User: My target is a Bacillota protein containing an N-acetylmuramoyl-L-alanine amidase domain, and this sequence may cover just one domain.

Target: MALYTLNDVEYLAKVSNANRITLHWSASDYNTAFNDYHLNIMGNGDIISYHDNFDVKLANTSMRNTGNIGITLACCVDASVWKDGSCDFGTYPPTDAQIETMAQVIAAICKAKGWDADYDHVKTHAEWAAIDGYSIYDNDPDMRWDLLQVPQEKGNGGDILRGKANWYLQN

Starting minibinder: MPLRDMSVEELEEIMEALPEEYQERFQELLAEYEFYKRAVDAGKAADSERADVAQNKIFDYVEDL

Folding the sequences together gives this model.
Amino acid sequence: MALYTLNDVEYLAKVSNANRITLHWSASDYNTAFNDYHLNIMGNGDIISYHDNFDVKLANTSMRNTGNIGITLACCVDASVWKDGSCDFGTYPPTDAQIETMAQVIAAICKAKGWDADYDHVKTHAEWAAIDGYSIYDNDPDMRWDLLQVPQEKGNGGDILRGKANWYLQN
Amino acid sequence: MPLRDMSVEELEEIMEALPEEYQERFQELLAEYEFYKRAVDAGKAADSERADVAQNKIFDYVEDL
């Protein structure tokens, strides 16, 4: 298990064959890292990984695991998400450090790959669930998954994170 | 029926049809999925990510056989 800098992330992206990024929350406390994701962003913003390459296939995004870099926030162990898309983040909401670090990690990868942080390259798990038509809460097609929202801003969590990442790419 | 729509019981039936050498690992993955699925069914919505990852490990295992 390694602690990475943004420069380490940029290098791992550069040497990889990955073609997209998927964004998650882990449904954990702030201090639990999982080997199911290429990168874990802890509550304080530390970047932790069990992996030394982004080409390893990990089971974090149903039907979308090949060519994927899975990035998660260690948070949201007791969050509730309702059918209308509303969310109570519970006692471990995504921290400001986690949101800003995730945006910077996305930017580092996009810089290495020559991408914009756009919808084609960067999606939340919630966005993939909507595209592929799945939910595990029941057969309700309106059920959404992690990072549909973030507590820091109103709006779609994926749009917010892509917007922040593009800001970091330009600055 | 897509694998993601299968119950724990239906997944157990798939496991029992596998060669014996694969059944122990399949059972480990299924037990992890069942644990989180039960939590989701009891209303712990945050465990949906844990349940999905556990289920996807089962799918990847079957695909790789």

Where does the binder sit?

Reply: Mainly through its third helix, it meets a loop-rich site that includes target His24, Asp36, Tyr37 and His125. All structures and outcomes here are computed, not measured, with binding changes reflecting how a model judges each variant's interface.

User: What does the binder mutation Asp5Leu do?

Reply: Asp5, in the binder's opening loop, has no stable target contact. Leucine is expected to help, and this variant becomes the incumbent, the design to build on and compare against. Its backbone hydrogen-bonds to target Asp142, and binder Leu3 gains contact with target Tyr134, though binder Asp52 loses target His125. The loop may settle better, but the contacts show no direct role for the new side chain.

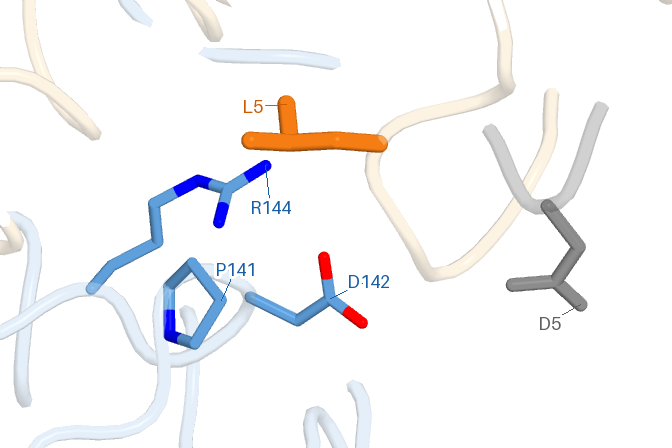
Asp5Leu near target Pro141, Asp142 and Arg144, with the old binder overlaid on the new pose (old side chain gray, new orange, target residues blue). In every panel, a dashed line is a polar contact in that particular model; a bond that most other predictions lack is treated as absent in the text.

User: And Asn56Leu, in helix 3?

Reply: Asn56 touches target Ala59 and Ser62 and hydrogen-bonds to target Asn65 and the Ala59 backbone. The swap is expected to hurt, so it is dropped. Leucine lies along target Ala59 through Ser62 without those bonds, suggesting that this spot needs a polar group.

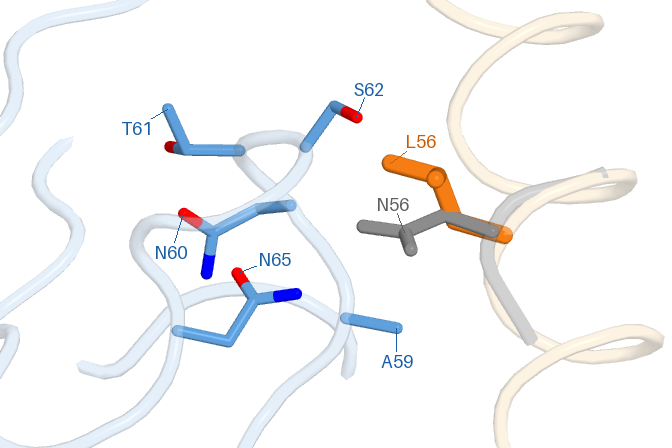
Asn56Leu beside target Ala59, Ser62 and Asn65.

User: How about Asp47Met/Ser48Val?

Reply: In helix 3, Asp47 grazes target Ala27 and Val77, while Ser48 rests on target Pro141. Together the mutations are expected to help, and both enter the incumbent. Methionine packs against target Ala27 and Val77, and valine against target Arg144. Better nonpolar packing is plausible, though neither mutation can be credited alone.

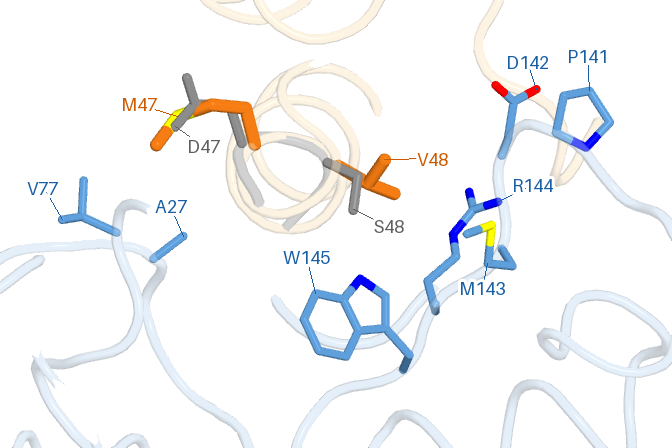
Asp47Met/Ser48Val with target Ala27, Val77, Pro141 and Arg144.

User: What happens with Leu3Asp?

Reply: This loop leucine sits against target Met63, Asp132 and Tyr134, its backbone bonded to target Arg144. Aspartate is expected to hurt, so leucine stays. The new side chain hydrogen-bonds to target Ser62, but leaving Met63 and bringing a negative charge near Asp132 probably cost more.

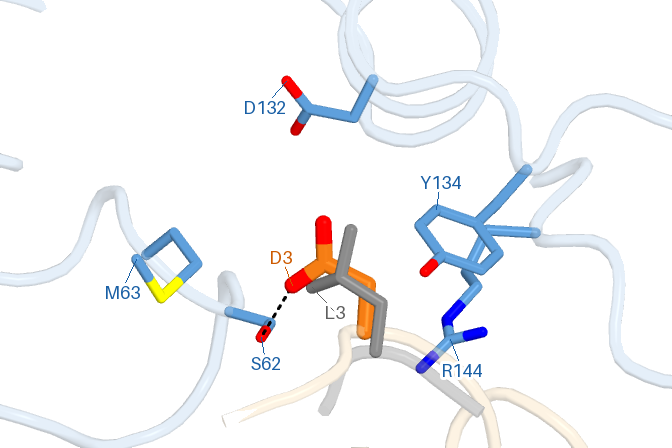
Leu3Asp among target Ser62, Met63, Asp132 and Tyr134.

User: And Ala46Ile?

Reply: Ala46, in helix 3, touches target Ala79. Isoleucine is expected to help and joins the incumbent. It also reaches target Trp25 and Cys76, apparently filling hydrophobic space that a methyl group cannot. The binder's loop contacts shift too, with Arg4 gaining a salt bridge to target Asp138.

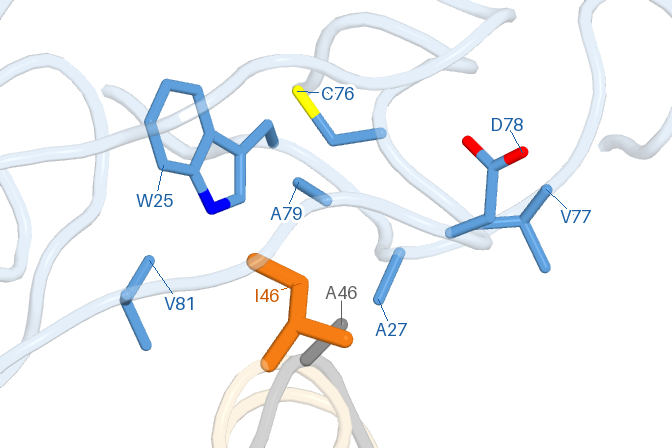
Ala46Ile beside target Trp25, Cys76 and Ala79.

User: How does Lys37Glu/Asp52Ala fare?

Reply: Lys37, in helix 2, brushes target Tyr137. Asp52, in helix 3, hydrogen-bonds to target His125 and pairs with target Arg144. This variant is expected to hurt badly and is set aside. Neither replacement holds a steady target contact. Losing the aspartate's polar bonds seems the likelier cause, but the two effects are not separated.

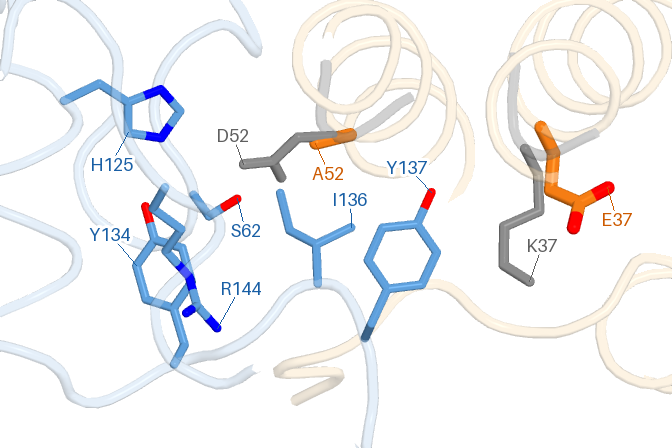
Lys37Glu/Asp52Ala with target His125, Tyr137 and Arg144.

User: What about Ile46Ala/Val53Ile?

Reply: Along helix 3, Ile46 contacts target Trp25, Cys76 and Ala79, and Val53 leans on target Asp36. The pair is expected to hurt, leaving the incumbent in place. Ile53 adds contacts with target Tyr37 and Asn60, while Ala46 only skims its patch. Undoing the earlier gain at position 46 could explain the result, so Ile53's own effect is unclear.

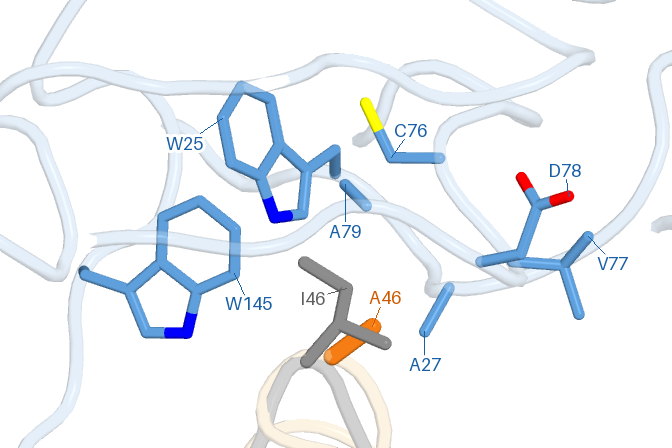
Ile46Ala near target Trp25, Cys76 and Ala79.

User: And Glu49Trp?

Reply: From helix 3, Glu49 hydrogen-bonds to target His24, Tyr37 and His125, despite the like charge of nearby target Asp146. Tryptophan is expected to hurt severely and is not kept. It lies against target Trp25, Ala27 and Arg144 instead, and that packing presumably cannot replace the carboxylate's network.

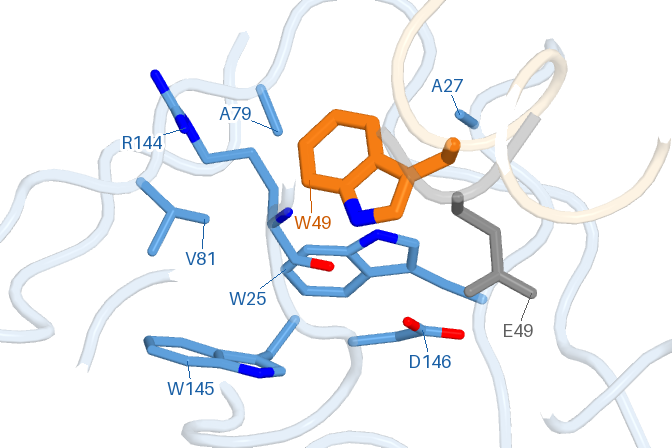
Glu49Trp with target Trp25, Ala27 and Arg144.

User: What does Val53Lys do?

Reply: It replaces the helix 3 valine resting on target Asp36. This is expected to hurt a great deal, so valine remains. Lysine reaches target Tyr37 and Asn60, bonding to the latter's backbone, while the binder's loop loses contacts with target Ser135, Ile136 and Asp138. A long, charged side chain here may disturb how the whole binder sits.

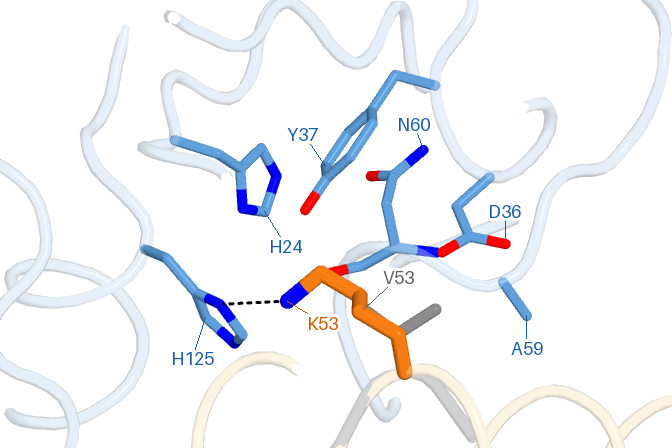
Val53Lys among target Asp36, Tyr37 and Asn60.

User: How about Asp41Leu?

Reply: Asp41, in helix 2, hydrogen-bonds to target Tyr137. Replacing it is expected to hurt, and the incumbent stands. Leucine only grazes target Asn139, so the variant seems to give up a hydrogen bond for very little packing.

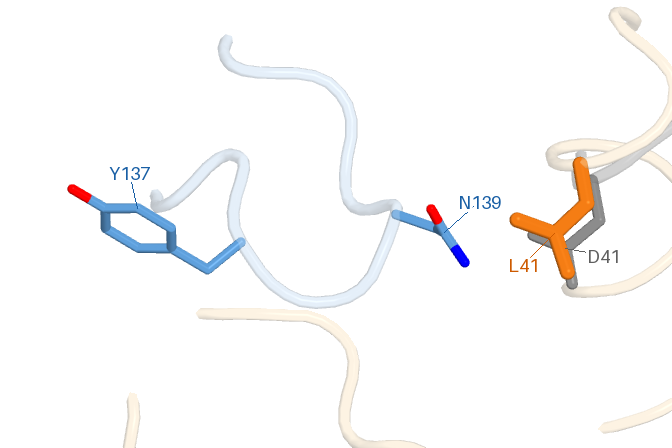
Asp41Leu near target Tyr137 and Asn139.

User: And Leu3Arg/Asn56Asp?

Reply: Leu3 lies against target Met63, Asp132 and Tyr134, and Asn56 meets target Ala59, Ser62 and Asn65. Little change is expected, so neither mutation is adopted. Arginine keeps those neighbors and bonds to target Asp132's backbone, while aspartate retains the bond to target Asn65. Arginine's hydrocarbon stem may stand in for leucine, although opposing effects could also cancel.

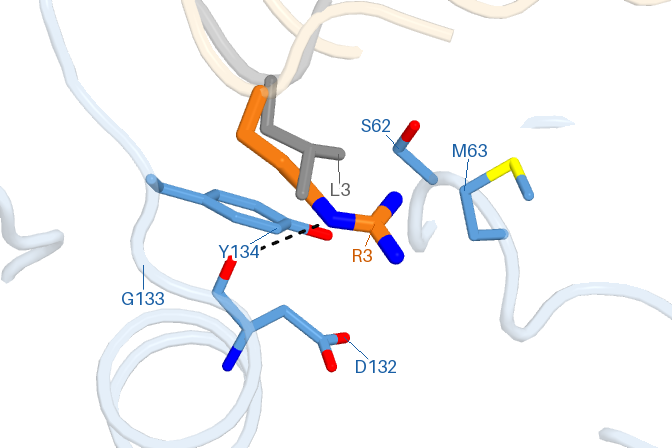
Leu3Arg beside target Met63, Asp132 and Tyr134.

User: What happens with Asp60Leu?

Reply: Binder Asp60, in helix 3, hydrogen-bonds to target Asn65. Leucine is expected to hurt greatly and is discarded. The variant cannot be placed reliably on the target, so its contacts are unknown. Loss of a polar partner for this target loop is one possible cause.

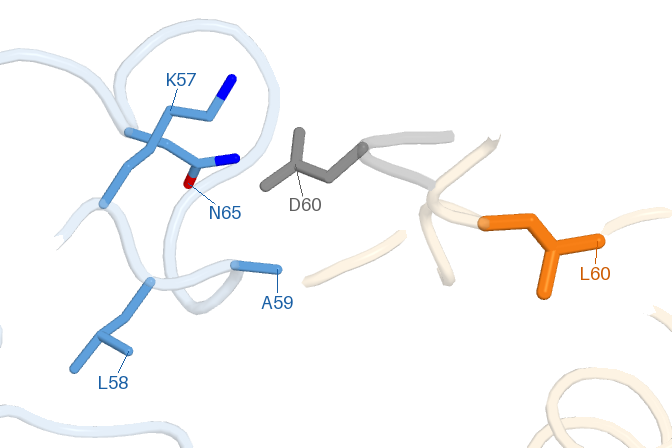
Asp60Leu overlaid on the earlier design's pose, near target Leu58 and Asn65.

User: How does Arg4Lys/Leu5Ala fare?

Reply: In the loop, Arg4 touches target Ser135 and forms a salt bridge with target Asp138. Leu5 holds target Ile136 through packing and a backbone hydrogen bond. The combination is expected to hurt, so both originals stay. Lysine lacks the salt bridge, while alanine keeps the backbone bond but packs against target Tyr137 instead. Either mutation might loosen the loop.

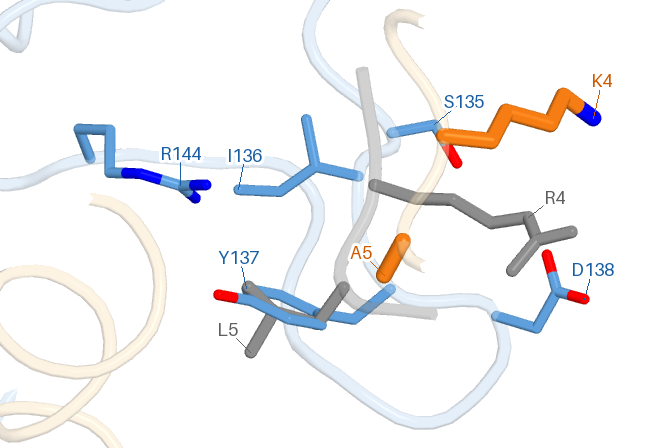
Arg4Lys/Leu5Ala with target Ser135, Ile136, Tyr137 and Asp138.

User: And Arg50Phe?

Reply: Arg50, in helix 3, pairs with target Asp36, hydrogen-bonds to target Tyr37 and the Ser26 backbone, and touches target Ala27 and Phe34. Phenylalanine is expected to hurt sharply, so arginine is retained. No trustworthy pose emerges, perhaps because the ring supplies neither the charge nor the hydrogen bonds.

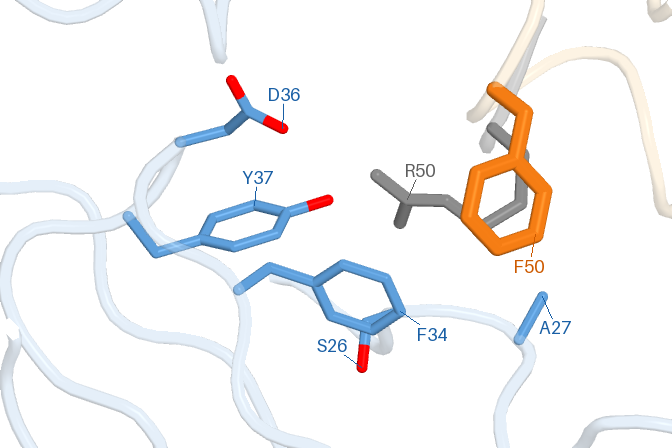
Arg50Phe with target Ser26, Phe34, Asp36 and Tyr37.

User: What about Leu5Ala alone?

Reply: Leu5 again starts against target Ile136. Shortening it is expected to hurt, and the incumbent holds. Here alanine has no stable target contact, and binder Leu3, Arg4 and Asp41 lose polar bonds to the target. Leucine probably helps seat the loop, and its loss may account for some of the Arg4Lys/Leu5Ala result.

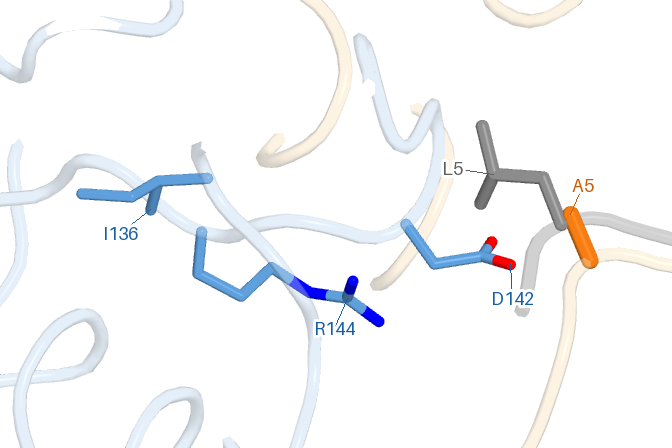
Leu5Ala near target Ile136, Asp142 and Arg144.

User: What does Asp60Asn do?

Reply: It removes the charge from the helix 3 residue bonded to target Asn65. This is expected to make little difference, so aspartate stays. Asparagine bonds to target Leu58's backbone instead. Set beside the leucine variant, that suggests hydrogen bonding matters more here than charge.

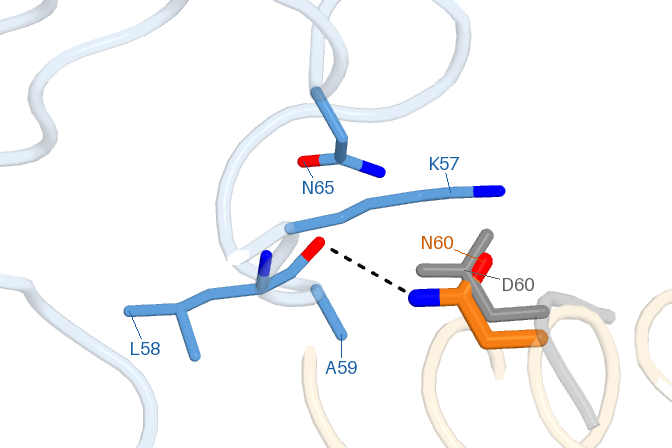
Asp60Asn beside target Leu58 and Asn65.

User: And Lys37Ile?

Reply: Lys37 makes only glancing contact with target Tyr137 from helix 2. Isoleucine is expected neither to help nor to hurt appreciably, and is not carried forward. It packs against that tyrosine, but the binder's loop rearranges its bonds and Arg4 loses its salt bridge, possibly offsetting the gain.

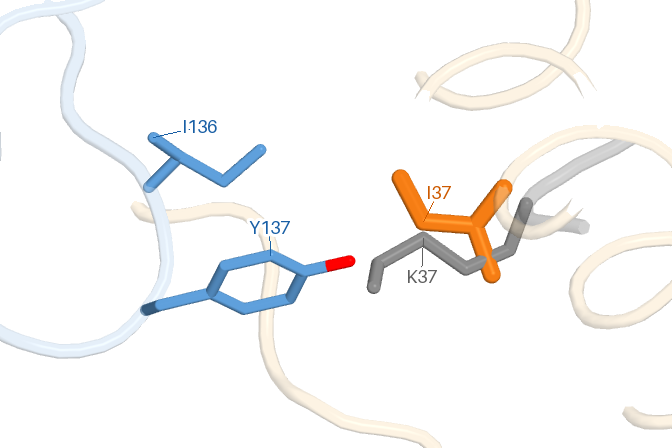
Lys37Ile near target Ile136 and Tyr137.

User: Which design ranks best overall?

Reply: The incumbent carrying Asp5Leu/Ala46Ile/Asp47Met/Ser48Val, a combination expected to help greatly relative to the start.

Its sequence is: MPLRLMSVEELEEIMEALPEEYQERFQELLAEYEFYKRAVDAGKAIMVERADVAQNKIFDYVEDL

Its interface is predicted with confidence, though whether it really binds is unknown.

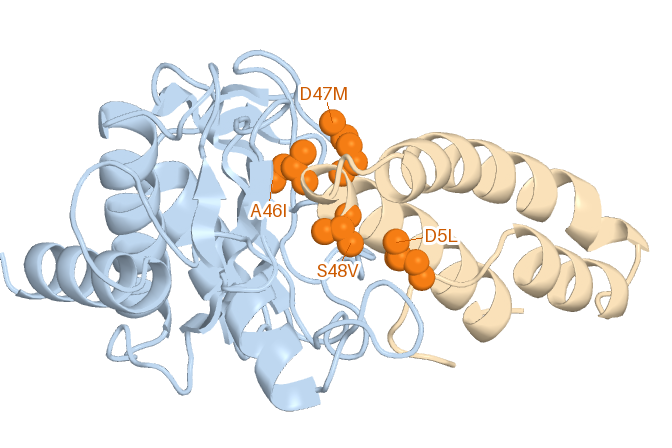
The final complex, with the target pale blue, the binder pale orange and side chains that differ from the start as orange spheres.

User: What does this target want from a binder?

Reply: The predictions favor a polar center on binder helix 3: Glu49 for target His24, Tyr37 and His125, Arg50 for target Asp36, and probably Asp52 for target His125 and Arg144. Binder positions 41, 56 and 60 suit side chains that can hydrogen-bond.

Beside that center, they favor nonpolar packing: Ile46 against target Trp25 and Cys76, with Met47 and Val48 supported as a pair. In the binder's loop, they prefer leucine at position 5, against target Ile136, and a side chain at position 3 that can pack against target Met63 and Tyr134.

They argue against aromatic replacements at binder positions 49 and 50, leucine at 41, 56 or 60, lysine at 53, aspartate at 3, and alanine at 5 or 46. Hydrophobic bulk is predicted to pay where it fills space without displacing a side chain's hydrogen bonds.